# Side-chain changes in a nanobody against YneA

The site on the cell division suppressor protein YneA from *Bacillus velezensis* poses a mixed chemical problem. Acidic side chains surround a tryptophan on a helix, while nearby loops carry both lysines and nonpolar groups. A binder must cover this surface without leaving buried charges unpaired.

Target sequence: MAKESIIFVGLFTAILSAAILLVSCAGNDQSLSQYVKIKVQDGDTLWSLADHVAEKKHINKEDFIEWVTENNHLQTADIKPGDELILPVKKKHPAVYQLAIVN

Starting nanobody (VHH): QWQLVESGGGLVQAGGSLRLSCTASGFTSILKLMGWYRQTAGNEREWVAFIMRGGFADYADSVEGRFTISRDNAKNTVYLQMNSLKPEDTAVYYCAAGRTSGPGASSLKYWGQGTPVTVSS

Structure prediction before any mutation:
């Protein structure tokens, strides 16, 4: 196998990995600082959080779940106690929702 | 191929109103997230508002109560109604859109060219 082919594959892989890391690190850092971060409690699911928050804000539940999934980079809908989640709830109004907020 | 085209920018006196529009074309499916950002010279782009396809919307604190975002899913168009404008609102306003693919910055991958807004005192 030619040395140039091995070098090219190695360089391509490194560039691709760096690009993936840059995209991941660059995440959605716009405006997320205005939203609360919670710690998932025993019994919490994305659906129970959606029901609680969406009812009080009259938000579409599917939009809520989609927002949380995308902005927390969740691969599945399953969340575990102790996980930290950013919710579309402004820091100015967190007490109304009785959430387990993390600073 | 795909396009996001902003319109409605211009010059307005403080206290006035403008309505921005952004029409998306060339996308194969509805854009799940659309929004507006703004930028002044020498500064980073600042988030203004977003709206999701089901109607969930939110705003930066600096514009809440004065700006209203809406969308017409049939026309793939998002609107920003800007009321009670202040000189601090002077910026280039960018339409942005995204889909739910991949992790990281996938939320807002598509950007328009921008429409300038100037608010004179």
């Amino acid at each position: 196998m030619a040395k140039e082919s091995i070098i090219f594959v190695g360089l391509f892989t490194a560039i691709l990995s760096a690009a993936i890391l840059l995209v991941s690190c660059a995440g959605n850092d716009q405006s997320l600082s205005q939203y609360v971060k919670i710690k998932v409690q025993d019994g919490d699911t994305l659906w129970s959080l959606a029901d609680h928050v969406a009812e009080k804000k009259h938000i579409n539940k599917e939009d809520f779940i989609e927002w949380v999934t995308e902005n927390n980079h969740l691969q599945t809908a399953d969340i575990k106690p102790g996980d930290e989640l950013i919710l579309p709830v402004k820091k100015k109004h967190p007490a109304v929702y009785q959430l387990a907020i993390v600073n | 191929q795909w396009q996001l085209v902003e319109s409605g920018g211009g010059l307005v006196q403080a206290g006035g109103s403008l309505r921005l529009s952004c029409t998306a074309s060339g996308f194969t499916s509805i854009l799940k997230l659309m929004g507006w950002y703004r930028q002044t010279a020498g500064n980073e782009r600042e988030w203004v508002a977003f709206i999701m396809r089901g109607g969930f919307a939110d705003y930066a604190d600096s514009v809440e109560g004065r700006f209203t975002i809406s969308r017409d899913n049939a026309k793939n168009t998002v609107y920003l109604q800007m009321n009670s404008l202040k000189p601090e609102d002077t910026a280039v306003y960018y339409c942005a859109a995204g889909r739910t693919s991949g992790p990281g910055a996938s939320s807002l991958k598509y950007w328009g060219q921008g429409t300038p807004v100037t608010v004179s005192s």

All structures and binding outcomes here are predicted, not measured. Numbering is sequential along each chain and follows no antibody scheme. Changes are always in the binder, whose three variable loops are CDR1, CDR2 and CDR3.

## 1. Ala105 to Arg, Ser106 to Leu

In CDR3, Ala105 rests against target Gly27, and Ser106 has no lasting contact. Predicted binding is about the same, so the starting design stays.

Arg105 hydrogen-bonds to the backbone of target His73, and Leu106 meets target Glu66 and Glu70. The binder shifts, losing packing by its Trp47 and Phe56, so gains and losses may cancel.

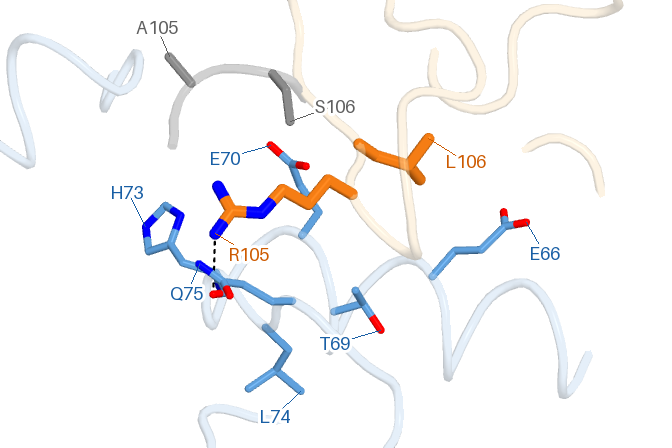
Ala105 to Arg and Ser106 to Leu, with old side chains gray, new ones orange, and target residues including Glu66, Glu70 and His73 blue. In every panel, a dashed line is a polar contact in that particular model; the text follows the consensus of the predictions, so the two can differ.

## 2. Phe50 to Tyr

Phe50 in CDR2 lies against target Trp67. The predicted effect is neutral, and the change is not kept.

Tyr50 hydrogen-bonds to target Tyr35 and Trp67, which may only repay the cost of taking its hydroxyl out of water.

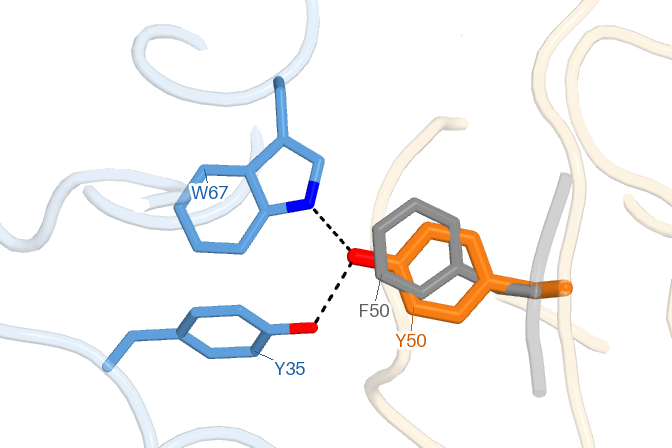
Phe50 to Tyr, beside target Tyr35 and Trp67.

## 3. Met52 to Leu, Ser106 to Asp, Leu108 to Ile

Met52 in CDR2 touches target Asp63, Glu66 and Trp67, while the two CDR3 residues lack steady partners. This variant is predicted to bind slightly worse and is dropped.

Leu52 retains the Asp63 and Trp67 contacts, Asp106 meets target His73, and Ile108 stays free. An extra carboxylate near an acidic surface could be unfavorable, but no change is isolated.

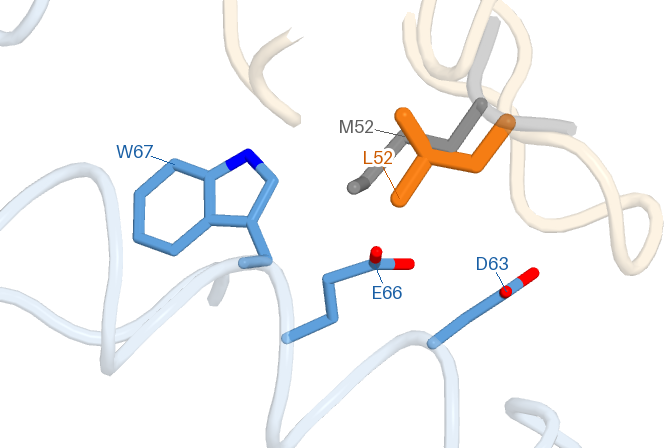
Met52 to Leu, with target Asp63, Glu66 and Trp67.

## 4. Lys32 to Tyr

Lys32 in CDR1 forms a salt bridge with target Glu66 and lies along it. The predicted effect is strongly negative, so lysine stays.

The variant cannot be placed reliably on the target. Losing a positive charge opposite the acidic helix is a plausible cause.

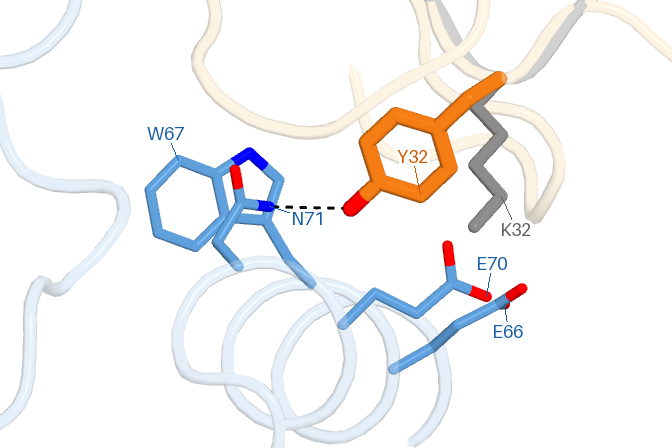
Lys32 to Tyr, with target Glu66, Trp67, Glu70 and Asn71.

## 5. Gly102 to Asn, Pro103 to Ile, Ser106 to Leu

None of these CDR3 residues contacts the target consistently. The variant is predicted to bind better and becomes the best design so far.

Asn102 hydrogen-bonds to the backbone of target Glu70. Ile103 settles against target Leu32, Tyr35 and Trp67 and makes a backbone hydrogen bond to Asn71, while Leu106 finds no partner. Binder Lys32 and Ser101 also gain contacts, but these appear in variants 2 and 3 without benefit. Covering the nonpolar patch and anchoring the loop probably help, although the changes share the credit.

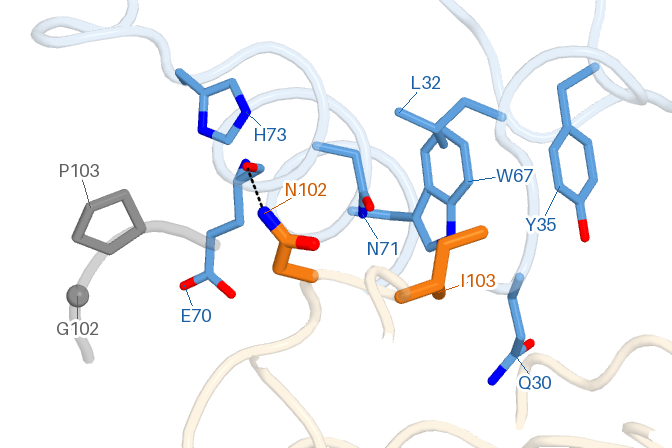
Pro103 to Ile and Gly102 to Asn, near target Leu32, Tyr35, Trp67, Glu70 and Asn71.

## 6. Phe56 to Ile, Ile103 to Tyr

Phe56 in CDR2 contacts target Ile59, Asp63 and Pro88, and Ile103 covers the nonpolar patch. Predicted binding is far worse than for the best design so far, and both changes are discarded.

No dependable binding arrangement emerges. Tyrosine may be too bulky for the patch, though removing the ring at binder position 56 could contribute.

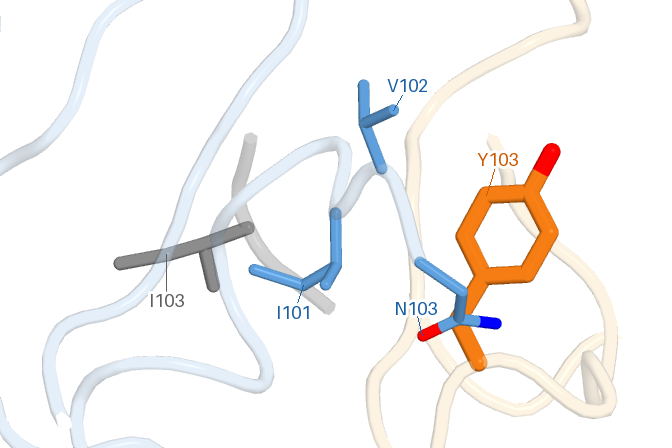
Binder Ile103 to Tyr, with the target's own Ile101, Val102 and Asn103.

## 7. Met52 to Asn, Gly55 to Tyr, Ile103 to Ser

Met52 and Ile103 both touch target Trp67, and Gly55 in CDR2 makes a backbone hydrogen bond to target Asp63. A large negative effect is predicted, and nothing is carried forward.

The modelled complex is too uncertain to assign contacts. Two polar replacements may remove nonpolar packing, and replacing glycine may strain the loop.

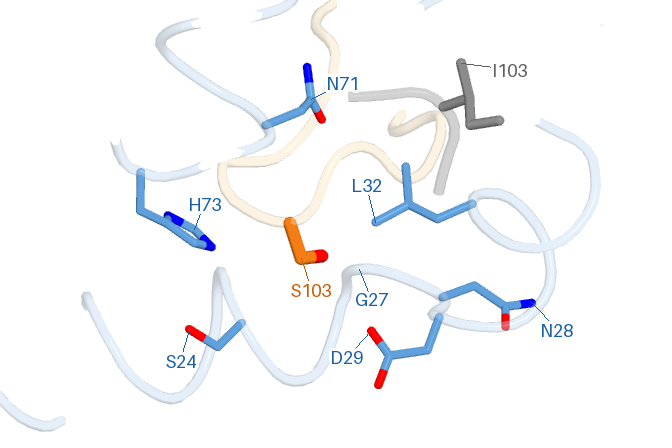
Ile103 to Ser, with target residues including Asn28, Leu32, Asn71 and His73.

## 8. Lys32 to Arg, Ala105 to Arg

Lys32 now pairs with target Glu66 and Glu70, and Ala105 touches target Asn28. The variant is predicted to bind worse and is set aside.

Arg32 keeps only the Glu70 bridge, and Arg105 merely grazes target Asn28 and Asp29. Binder Ser101 loses its backbone bond to Glu70. Because position 32 stays positive, arginine's size or shape at either site may be responsible.

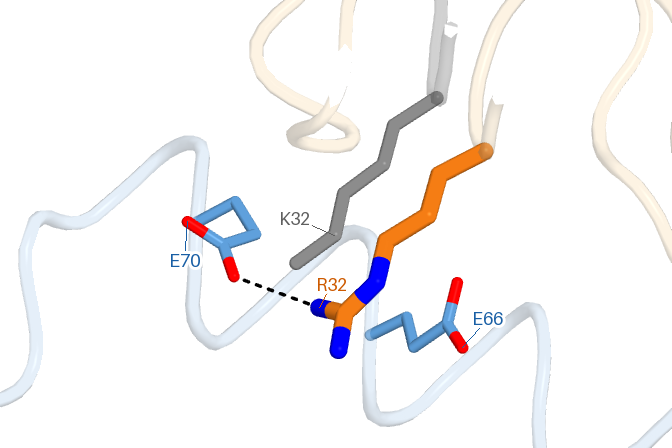
Lys32 to Arg, with target Glu66 and Glu70.

## 9. Gly104 to Tyr

Gly104 in CDR3 has no steady partner in the best design so far. The predicted effect is negative, and glycine remains.

Tyr104 reaches target Asp29 and Leu32, but binder Ser101 loses its hydrogen bonds to target Glu66 and Glu70, and binder Arg53 its salt bridge to Glu66. Glycine probably permits a loop shape that supports those contacts.

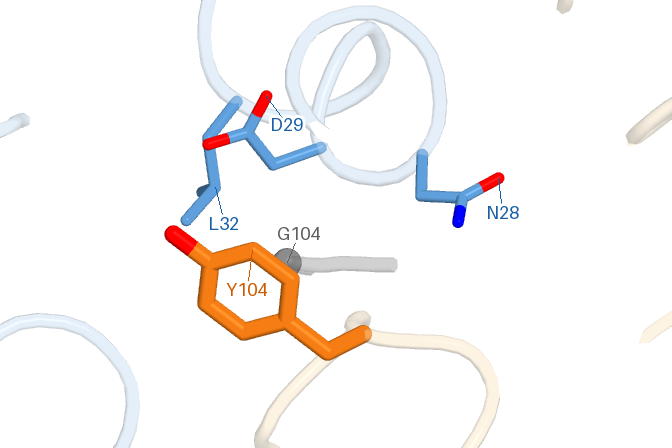
Gly104 to Tyr, near target Asn28, Asp29 and Leu32.

## 10. Ala105 to Pro

Ala105 sits against target Asn28. Predicted binding is essentially unchanged, so alanine stays.

Pro105 brushes target Gly27, Asn28 and Ser31. Its CDR3 neighbors gain packing while binder Arg53 loses its salt bridge, perhaps an even exchange.

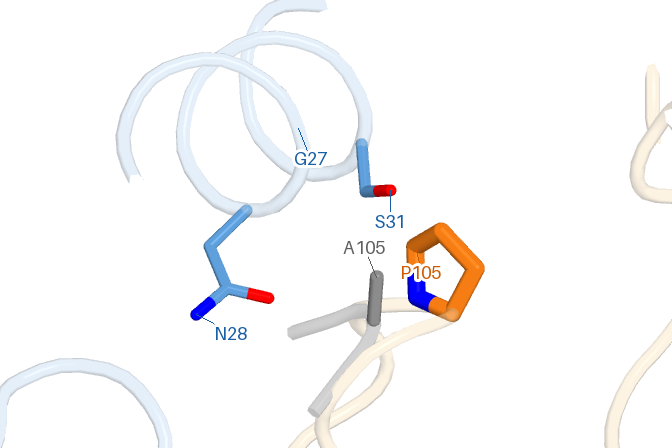
Ala105 to Pro, with target Gly27, Asn28 and Ser31.

## 11. Tyr59 to Arg, Ile103 to Gln

Tyr59 in CDR2 makes a backbone hydrogen bond to target Lys90, and Ile103 contacts target Leu32, Tyr35, Trp67 and Asn71. The pair is predicted to bind slightly worse and is not kept.

Arg59 preserves the backbone bond, but Gln103 holds no lasting contact. The binder shifts, losing its Lys32 salt bridges. New contacts from its Leu33, Tyr37 and Trp47 may cushion the loss.

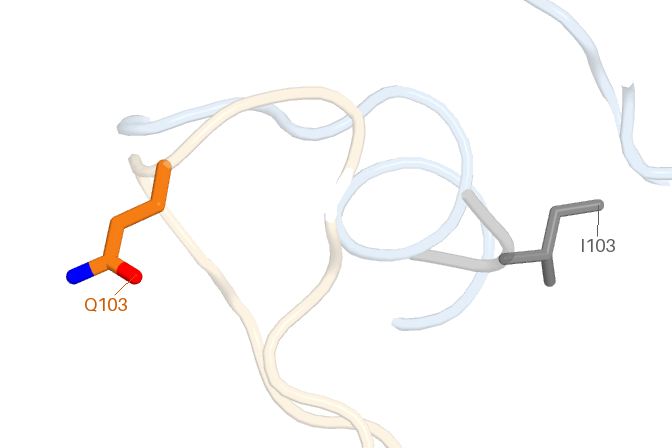
Ile103 to Gln, with no target residue near enough to draw.

## 12. Ser101 to Ala

Ser101 in CDR3 hydrogen-bonds to target Glu66 and makes backbone bonds to target Glu70 and Asn71. The predicted effect is positive, making this the best design so far.

Ala101 keeps the backbone bonds and fits against Glu66 and Glu70. The serine hydroxyl's bond apparently does not repay its desolvation, a cost that a methyl group avoids.

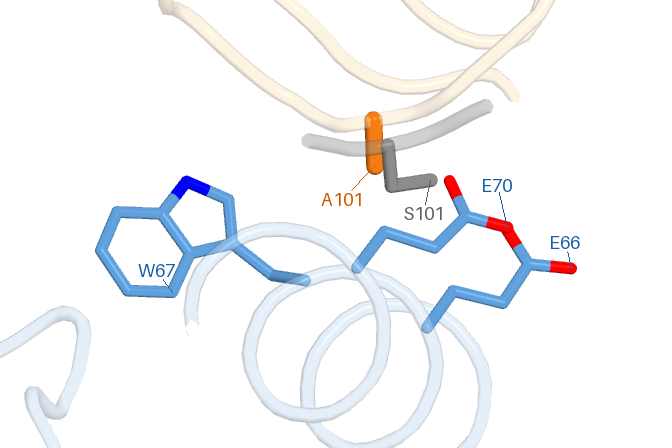
Ser101 to Ala, beside target Glu66, Trp67 and Glu70.

## 13. Phe56 to Trp, Asp58 to Gln, Ala101 to Tyr

Phe56 touches target Ile59, Asp63, Trp67 and Pro88. Asp58, also in CDR2, bonds to target Tyr35 and Lys90, and Ala101 lies against the helix. Together the changes are predicted to worsen binding, and they are dropped.

Trp56 keeps Ile59 and Pro88 but leaves Asp63 and Trp67. Gln58 retains Tyr35 but loses the Lys90 salt bridge. Tyr101 reaches Asp63 and Trp67, while binder Gly55 loses its bond to Asp63. Crowding by larger rings, the lost charge pair, or both may explain the result.

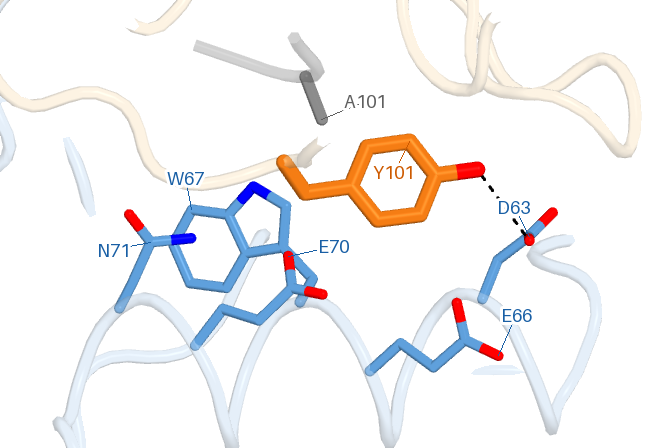
Ala101 to Tyr, with target Asp63, Glu66, Trp67, Glu70 and Asn71.

## 14. Leu33 to Gln, Met52 to Leu

Leu33 in CDR1 has no regular target contact, and Met52 touches target Asp63 and Trp67. Predicted to bind better, this variant becomes the best design so far.

Gln33 also lacks a partner, and Leu52 keeps the same ones, so local contacts do not explain the gain. In the binder framework, Tyr37 gains a hydrogen bond to target Asp29, and Trp47 a backbone bond to target Asn28, suggesting an indirect effect. Leu52 also occurs in the slightly worse variant 3, and neither change can be credited alone.

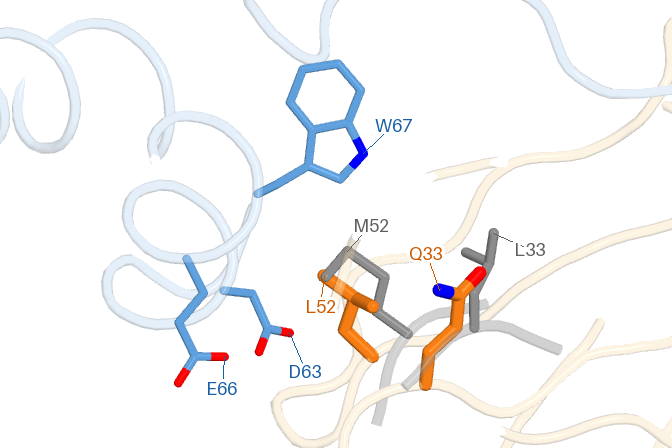
Met52 to Leu and Leu33 to Gln, with target Asp63, Glu66 and Trp67.

## 15. Phe50 to Tyr, Arg53 to Ser, Phe56 to Ile

In CDR2, Phe50 now touches target Gln30, Arg53 pairs with target Glu66, and Phe56 contacts target Ile59, Asp63 and Pro88. Little difference in binding is predicted, and the changes are not adopted.

Tyr50 adds a hydrogen bond to target Trp67, Ser53 only skims Asp63, and Ile56 trades Pro88 for target Phe64. Binder Lys32 switches from Glu70 to Asp63 and Glu66, possibly compensating for the missing arginine. Tolerance of Ile56 here points to Tyr103 as the likelier problem in variant 6.

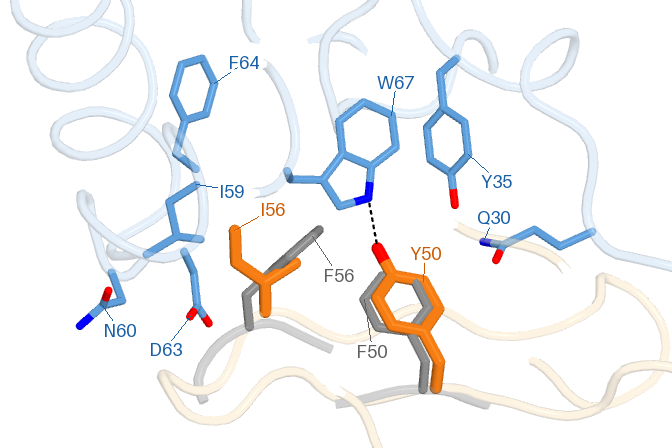
Phe56 to Ile and Phe50 to Tyr, with target residues including Gln30, Ile59, Asp63, Phe64 and Trp67.

## The final design and what the predictions favor

Variant 14 is the overall best and is predicted to bind far better than the start, with a confidently modelled interface. It carries Gln33, Leu52, Ala101, Asn102, Ile103 and Leu106.

Final sequence: QWQLVESGGGLVQAGGSLRLSCTASGFTSILKQMGWYRQTAGNEREWVAFILRGGFADYADSVEGRFTISRDNAKNTVYLQMNSLKPEDTAVYYCAAGRTANIGALSLKYWGQGTPVTVSS

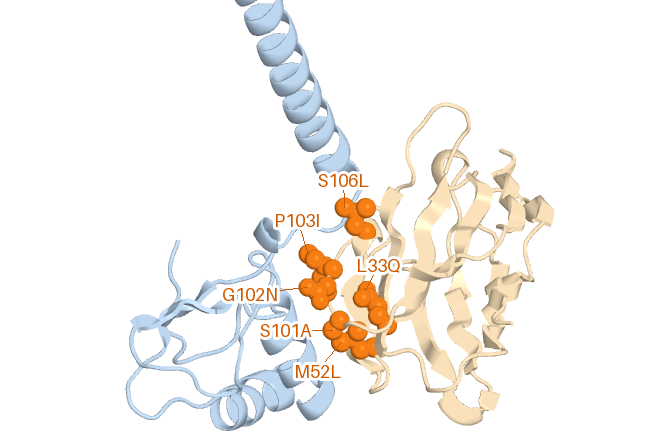
The final complex, with the target pale blue, the binder pale orange, and side chains that differ from the start as orange spheres.

The predictions favor medium-sized aliphatic side chains around target Trp67: isoleucine at binder position 103, and leucine or methionine at 52. A nonpolar residue at 56 covers target Ile59. Small residues suit the nearby CDR3 positions, with alanine at 101 and glycine at 104. Backbone hydrogen bonds tie binder residues 54 to 56 to target Asp63, and 101 to 103 to target Glu70 and Asn71.

Complementary charges surround this core. Binder Lys32 and the apparently more replaceable Arg53 face the acidic helix, while binder Asp58 and Asp61 face the target loop bearing Lys90 and Lys92. Framework Tyr37 and Trp47 extend the interface to target residues 28 to 30.

The predictions argue against tyrosine at binder positions 32 and 104. Less firmly, because these changes come in combinations, they disfavor arginine at 32, polar or aromatic residues at 103, and larger rings at 56 and 101. Added contacts appear to offer little when they displace existing bonds to the helix.